Side-chain substitutions in a minibinder against MlpB

The target was MlpB, a protein from the Weeksellaceae; the sequence used may represent a single domain.

Target sequence: MDTVWTLVCCRTGHTTQIGELVPSDEVCMVNDAYIDKKQFEVKFDGKTYYGCCEMCKERIPKDATVRMAIDPYSHKQVDKANAVIAVTGNNGEVSYFENKENYAKYVKKQ

Starting minibinder, 65 residues: SSILERALTRIVYNQVKEGASMKDAYEQMKSFLEFNGVSPEEQKKLEKLFFKLYKKAKKEVAAAG

Computed backbone of the complex, before any changes:
């Protein structure tokens, strides 16, 4: 029996680049920051949000302004729990898109 | 700068933008470091950085209006 290892690519960890999609559970939604670590899950109103500290965890259920964002392509409100999330600014700043189409159009315009 | 330093930069900026006192911004930083399991050595380094970040954030928020 021949075992051919699919050689794991020598990919090292990547510095997050502008325009890169990120998983929602590695984002602090209070500070809109990508951290590349699993963040604390906060379930609220049947939805899942993520925070980076005890104050963030407590704030999410109480403050709609940290649960909602404006899609930078369409300028319409989007719920962060349902968003496509990408790094769009310095220091790991993220933006929230309603869908992948808006994300793709936004990145293309940049 | 590390991912933690970048995240702290954003946290401190957001706290200043929201009108938080230096004390409250510092406490949020401590909560962040604790939740992310930061070693005592790295905490000490990042706490020293806090005052520089806070001062920079104050200038940037003022410039933005």
């Amino acid at each position: 029996m021949d075992t051919v290892w699919t050689l794991v690519c020598c990919r090292t960890g990547h510095t997050t680049q502008i325009g890169e999609l990120v998983p929602s559970d590695e984002v602090c939604m209070v500070n809109d920051a990508y951290i590349d670590k699993k963040q604390f899950e906060v379930k609220f109103d049947g939805k899942t949000y993520y925070g980076c500290c005890e104050m963030c965890k407590e704030r999410i259920p109480k403050d709609a302004t940290v649960r909602m964002a404006i899609d930078p392509y369409s300028h319409k409100q989007v719920d962060k729990a349902n968003a496509v999330i990408a790094v769009t600014g310095n220091n790991g700043e993220v933006s929230y898109f309603e869908n992948k189409e808006n994300y793709a159009k936004y990145v293309k315009k940049q | 700068s590390s991912i933690l330093e970048r995240a702290l930069t954003r946290i401190v900026y957001n706290q200043v933008k929201e009108g938080a006192s230096m004390k409250d911004a510092y406490e949020q930083m401590k909560s962040f470091l604790e939740f992310n399991g930061v070693s005592p050595e790295e905490q000490k380094k990042l706490e020293k950085l806090f005052f520089k970040l806070y001062k920079k954030a104050k200038k940037e928020v003022a410039a933005a209006g």

The site was built largely from loops and strands, including MlpB residues N31 to F40 and N91 to E93, along with the partly helical stretch from C52 to R59. In the starting model, the binder's first helix lay against target N31, I35 and N91, and its second helix against I35, F40, C52 and C53. Every structure and outcome described here was computed, and none was measured. All substitutions refer to binder residues.

1. R6->K + F35->M ranked far better than the starting design. In the first helix, lysine rested against target N91 as arginine had. In the second, methionine kept phenylalanine's contacts with target F40 and C53 but exchanged C52 for E54, while binder Q28 gained contact with target M55. A flexible nonpolar chain may have fitted this patch better than a rigid ring, although the two substitutions were not separated. This candidate became the working design.

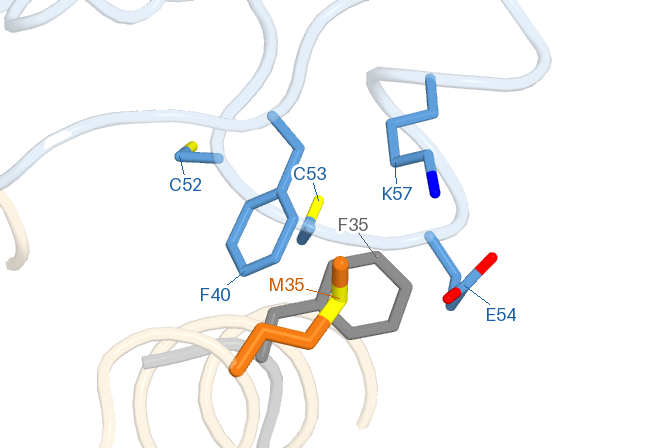
F35->M is shown with the old side chain in gray, the new one in orange, and target F40, C52, C53, E54 and K57 in blue. Dashes in these pictures mark polar contacts in a single prediction; the text goes by what most predictions agree on, which may be fewer bonds.

2. K6->I + A7->G + I11->L was predicted to diminish binding sharply. The original first-helix residues had touched target N91, I35 and N31, respectively, but the candidate could not be placed reliably on MlpB. Glycine removes alanine's methyl group and tends to loosen helices, which may have contributed. None of the substitutions was kept.

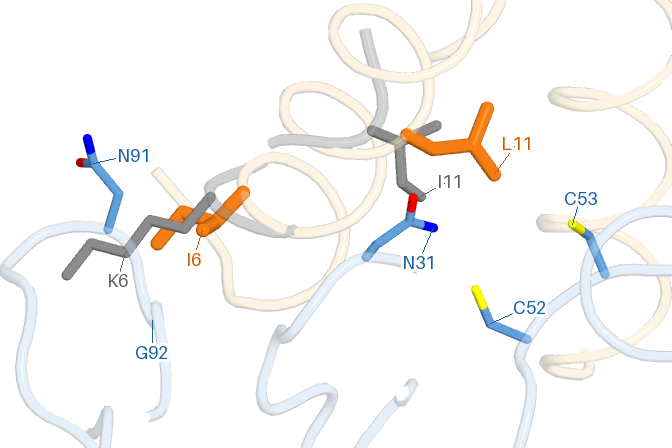
I11->L and K6->I appear with target N31, C52, C53, N91 and G92.

3. I11->N + N36->W ranked far worse than the working design and was discarded. Binder I11 had leaned on target N31, while N36 in the second helix had hydrogen-bonded to target Q39, to the backbone of C52 and, through its own backbone, to K37. No dependable model of the complex emerged. Bulky tryptophan probably could not reproduce asparagine's compact polar fit, though lost nonpolar surface at position 11 may also have mattered.

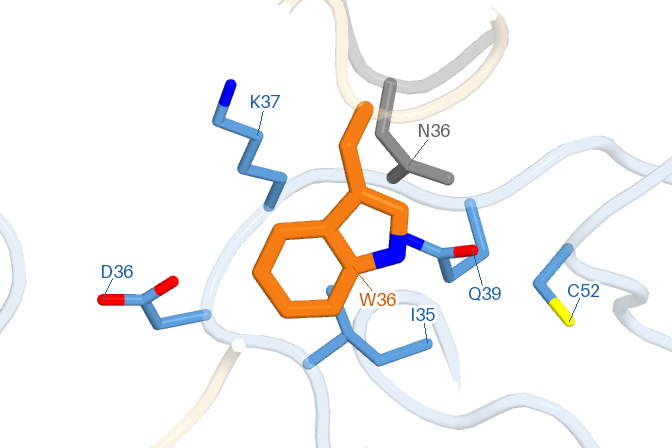
N36->W is overlaid on the earlier design's pose, near target K37, Q39 and C52.

4. F32->Y + M35->H + N36->D was predicted to diminish binding greatly, so the working design stood. Binder F32 had covered target I35 and C52, beside M35 on target F40, C53 and E54. The candidate made this face of the second helix more polar and replaced a hydrogen-bond donor with a negative charge. Either change could have hurt, but the placement was too uncertain to tell.

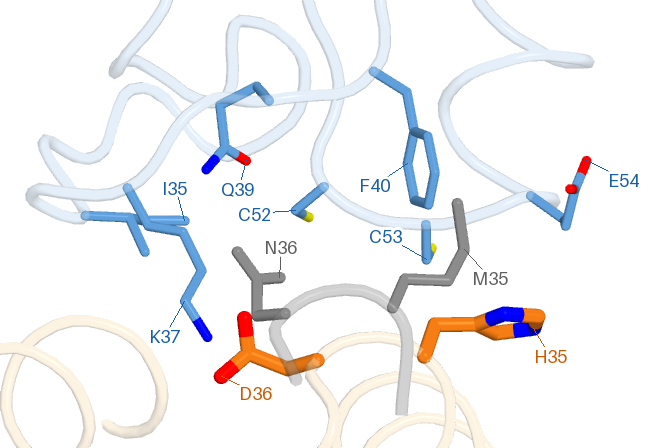
M35->H and N36->D are drawn with target K37, Q39, F40, C52 and C53.

5. K6->E + E27->D left the ranking about the same and was not adopted. Glutamate at position 6 stayed against target N91 and added packing and a hydrogen bond with H14. Binder position 27, in the second helix, only grazed target M55 with either acid. A positive charge at position 6 therefore seemed dispensable.

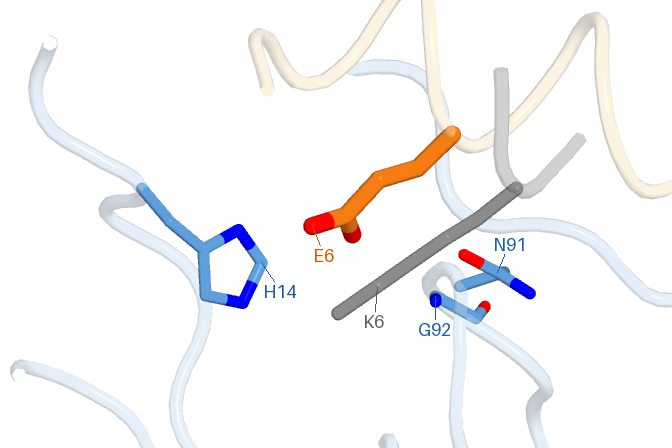
K6->E is seen beside target H14, N91 and G92.

6. T9->Q + N14->L + G37->V ranked far worse and was dropped. In the first helix, T9 had touched target N91, and N14 had hydrogen-bonded to the side chain and backbone of target N31. Binder G37, in a loop, had merely brushed target K37. Leucine's side chain cannot form hydrogen bonds, a plausible cost, but the candidate's position on MlpB was unresolved.

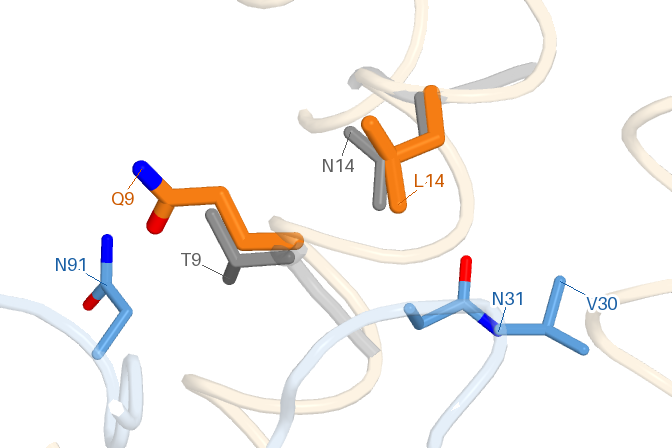
N14->L and T9->Q are superimposed on the earlier design's pose, with target V30, N31 and N91.

7. K6->R + M35->N was predicted to diminish binding. Position 6 still met target N91. Asparagine at 35 retained target F40 but gave up C53 and E54, and it hydrogen-bonded to the C52 backbone while binder N36 lost its own bond there. The candidate apparently sacrificed packing only to relocate a hydrogen bond, and it was set aside.

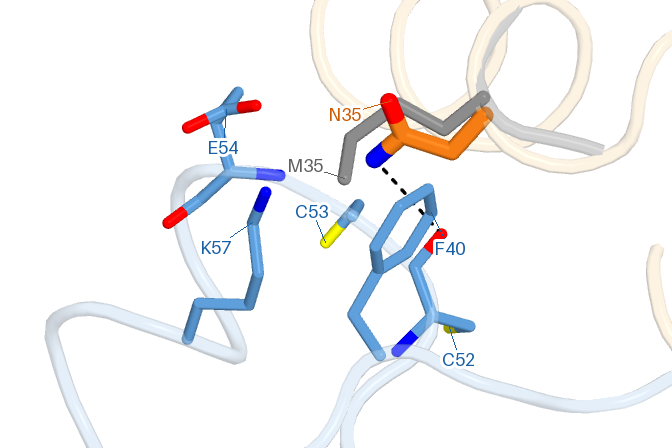
M35->N is shown among target F40, C52, C53, E54 and K57.

8. With K6->I + N14->L, the design ranked far worse. Isoleucine preserved the contact with target N91. Leucine lay against target N31 without asparagine's hydrogen bonds, and binder A7 lost touch with target I35. Together with candidate 6, this suggested that N31 needed a polar partner, although N14->L was never tested alone. The working design was unchanged.

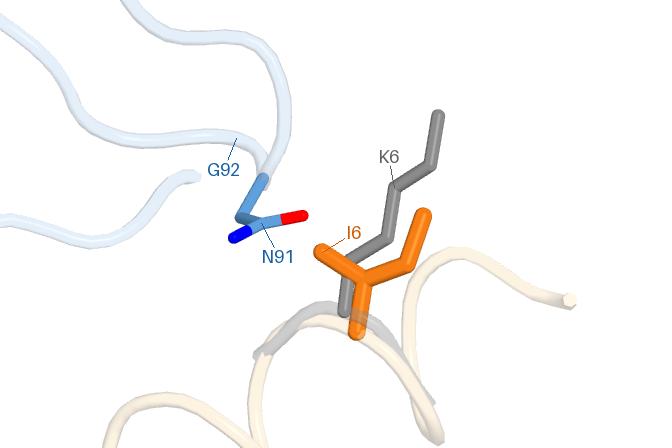
K6->I appears next to target N91 and G92.

9. K6->Y + R10->M ranked worse and was not retained. Tyrosine still touched target N91. At position 10 in the first helix, methionine kept arginine's packing against target A33, N91 and E93, but lost its salt bridge to E93 and its hydrogen bonds to the N31 and D32 backbones. Those losses may have gone uncompensated, or the ring at position 6 may have been unfavorable.

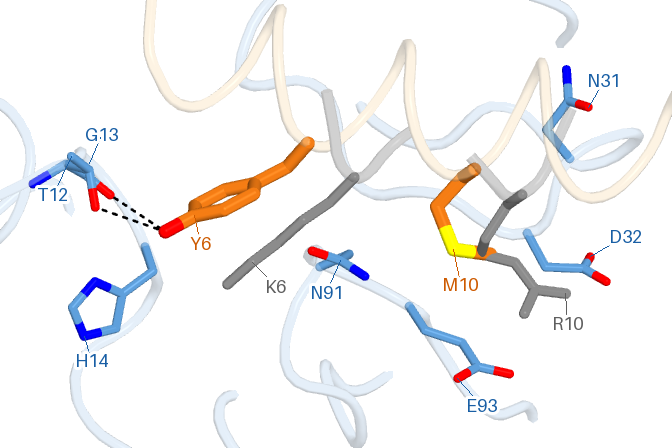
R10->M and K6->Y are drawn with target H14, N31, D32, N91 and E93.

10. I3->V + R10->I was predicted to boost binding and gave the new working design. Valine, early in the first helix, maintained contact with target I35 and D36. Isoleucine at 10 gave up arginine's polar interactions, as methionine had, but packed against target N31 as well as A33, N91 and E93. Burying a charge means stripping away its water, so a compact nonpolar residue may have been the better trade here. Valine's share of the gain remained unknown.

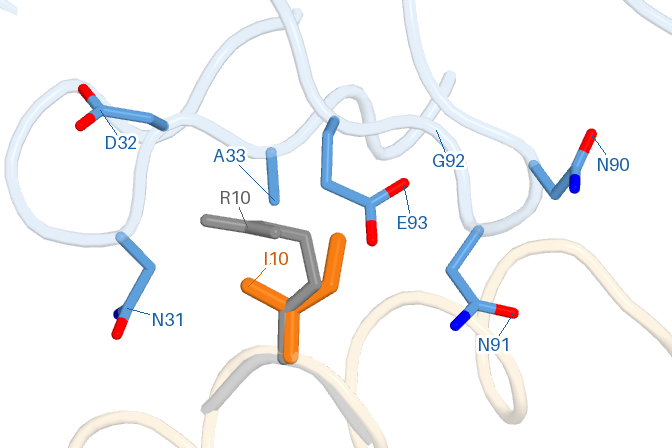
R10->I is shown with target N31, D32, A33, N91 and E93.

11. K6->Y + Q28->Y ranked far worse, and neither substitution was kept. Position 6 remained on target N91. In the second helix, Y28 retained glutamine's contacts with target C53 and M55, reached C56 and hydrogen-bonded to N31. These added contacts did not explain the decline. K6->Y had also appeared in candidate 9, so either tyrosine could have been responsible.

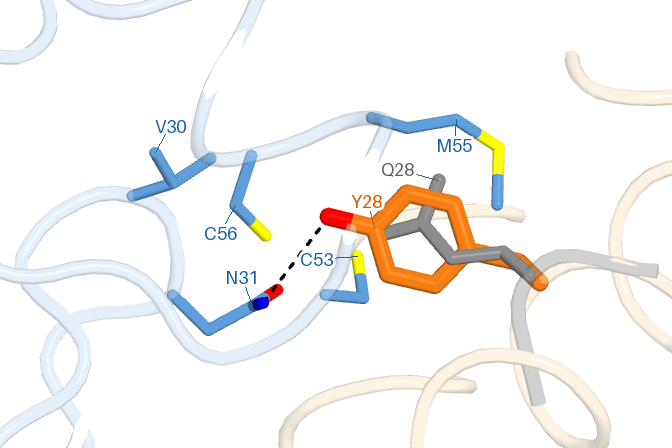
Q28->Y appears among target V30, N31, C53, M55 and C56.

12. I10->R + M35->H was predicted to diminish binding substantially and was rejected. Arginine recovered its salt bridge to target E93 and its bonds to the N31 and D32 backbones. Histidine kept target F40 but shifted from C53 and E54 to Q39 and C52, and binder N36 lost its bond to the C52 backbone. The restored polar contacts evidently did not rescue the candidate, and both substitutions may have carried a cost.

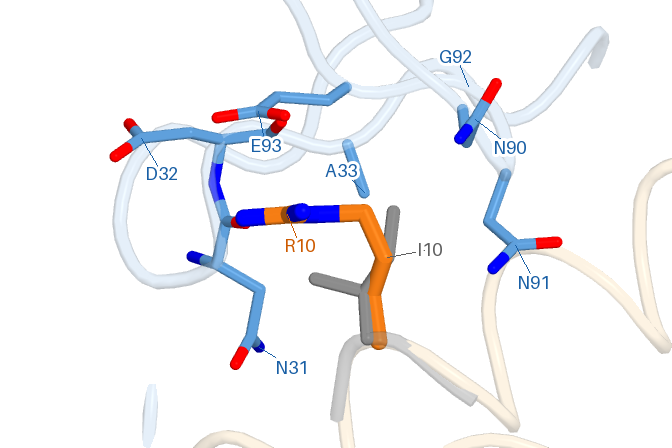
I10->R is seen with target N31, D32, A33, N91 and E93.

13. M35->Y + N36->H ranked far worse, leaving the working design in place. Tyrosine lay on target Q39 and F40, without methionine's contacts with C53 and E54. Histidine only skimmed target I35, K37, Q39 and C52, and asparagine's hydrogen bonds disappeared. The rings seemed to fit poorly where slimmer side chains had supplied both packing and polar pairing.

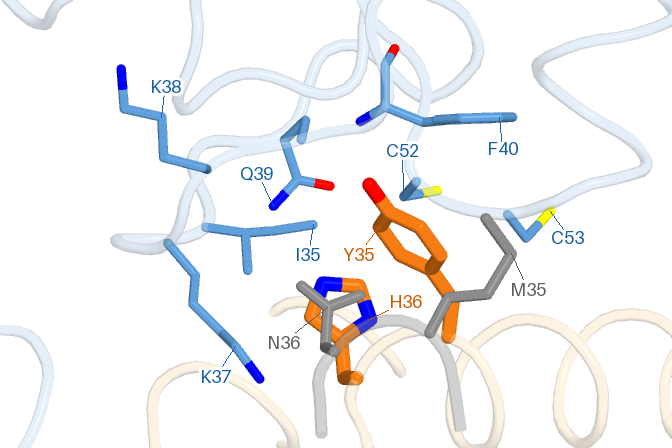
M35->Y and N36->H are drawn beside target K37, Q39, F40, C52 and C53.

14. S2->T + Q28->V + K45->R ranked better and became the working design. Binder position 2, in a loop, and position 45, in the third helix, made no lasting contact with MlpB before or after. Valine at 28 kept target M55 and let go of C53. A small nonpolar group plausibly suited the neighboring methionine, but indirect effects of the other substitutions could not be excluded.

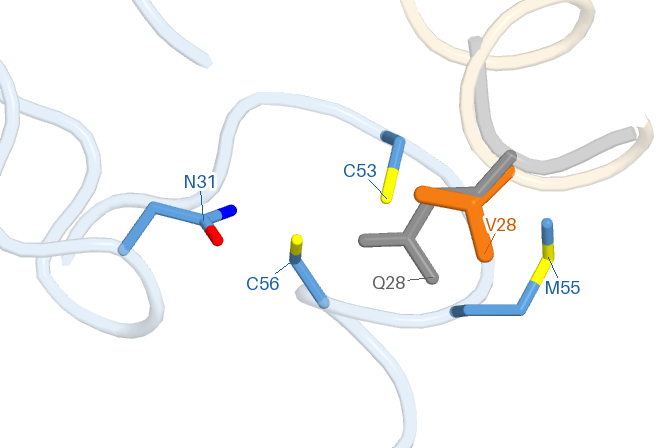
Q28->V is shown near target N31, C53, M55 and C56.

15. V3->E + F32->M was predicted to diminish binding severely. Binder V3 had rested on target Y34, I35 and D36, whereas glutamate only brushed H14, T15 and T16. Methionine at 32 held target C52 but lost I35. Binder N14 and N36 also lost their bonds to the target backbone, and I10 moved from target N31 to G92. Despite some new packing elsewhere, loosening both helices' hold on I35 seemed to unsettle the interface, and the candidate was discarded.

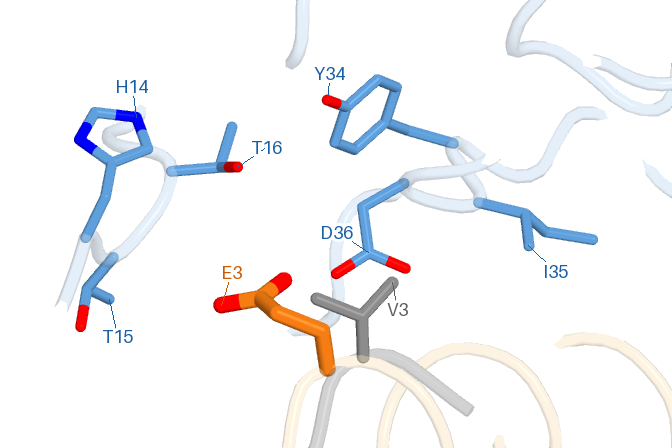
V3->E appears with target H14, T15, T16, Y34, I35 and D36.

16. A7->V + E34->K + F51->G ranked worse and was not carried forward. Valine at 7 still touched target I35, but binder V3 lost I35 and D36, perhaps displaced by its larger neighbor one helical turn away. Binder positions 34 and 51 had no persistent target contact in either form, although glycine at 51 could have destabilized the third helix.

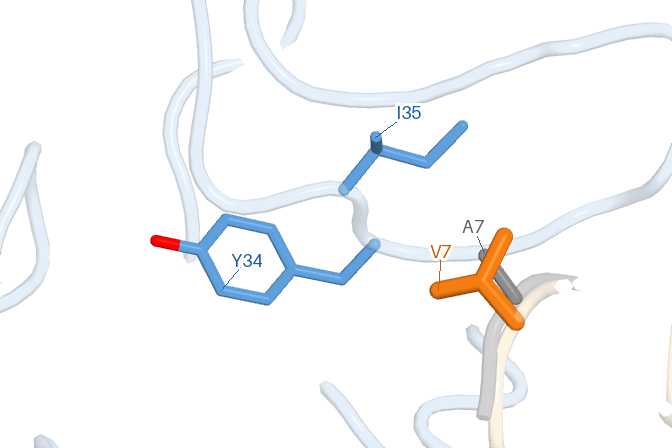
A7->V is drawn beside target Y34 and I35.

The best design overall was candidate 14, which carried S2->T + I3->V + R6->K + R10->I + Q28->V + F35->M + K45->R. It ranked far better than the start, and its interface was modelled with confidence.

Final sequence: STVLEKALTIIVYNQVKEGASMKDAYEVMKSFLEMNGVSPEEQKRLEKLFFKLYKKAKKEVAAAG

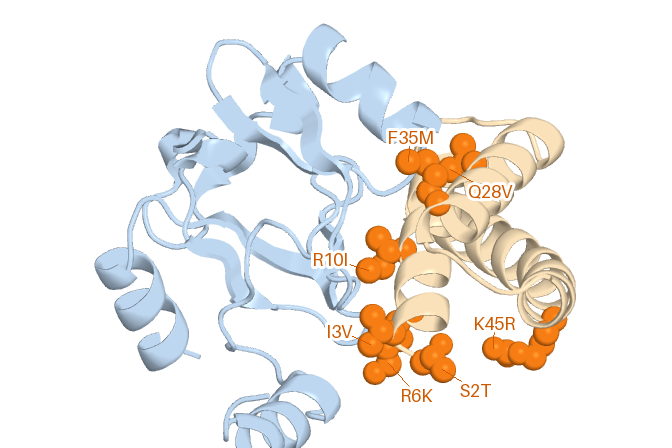
The final complex is shown with MlpB in pale blue, the binder in pale orange, and side chains that differ from the start as orange spheres.

The predictions favored a binder combining closely fitted nonpolar side chains with specific hydrogen bonds, though the grouped substitutions make each positional preference an inference. Binder V3, a small A7 and aromatic F32 gathered around target I35. Branched I10 covered target N31, A33, N91 and E93, compact V28 met M55, and flexible M35 spanned F40, C53 and E54. Asparagines were favored at binder position 14, facing target N31, and at 36, facing K37, Q39 and C52. Binder E18 paired with target R59, and S31 with the E54 backbone, but neither was varied. Position 6 appeared to accept either charge.

The predictions disfavored candidates with rings or asparagine at binder position 35, replacements for N14 or N36, tyrosine at 6 or 28, glycine within a helix, or weakened packing around target I35.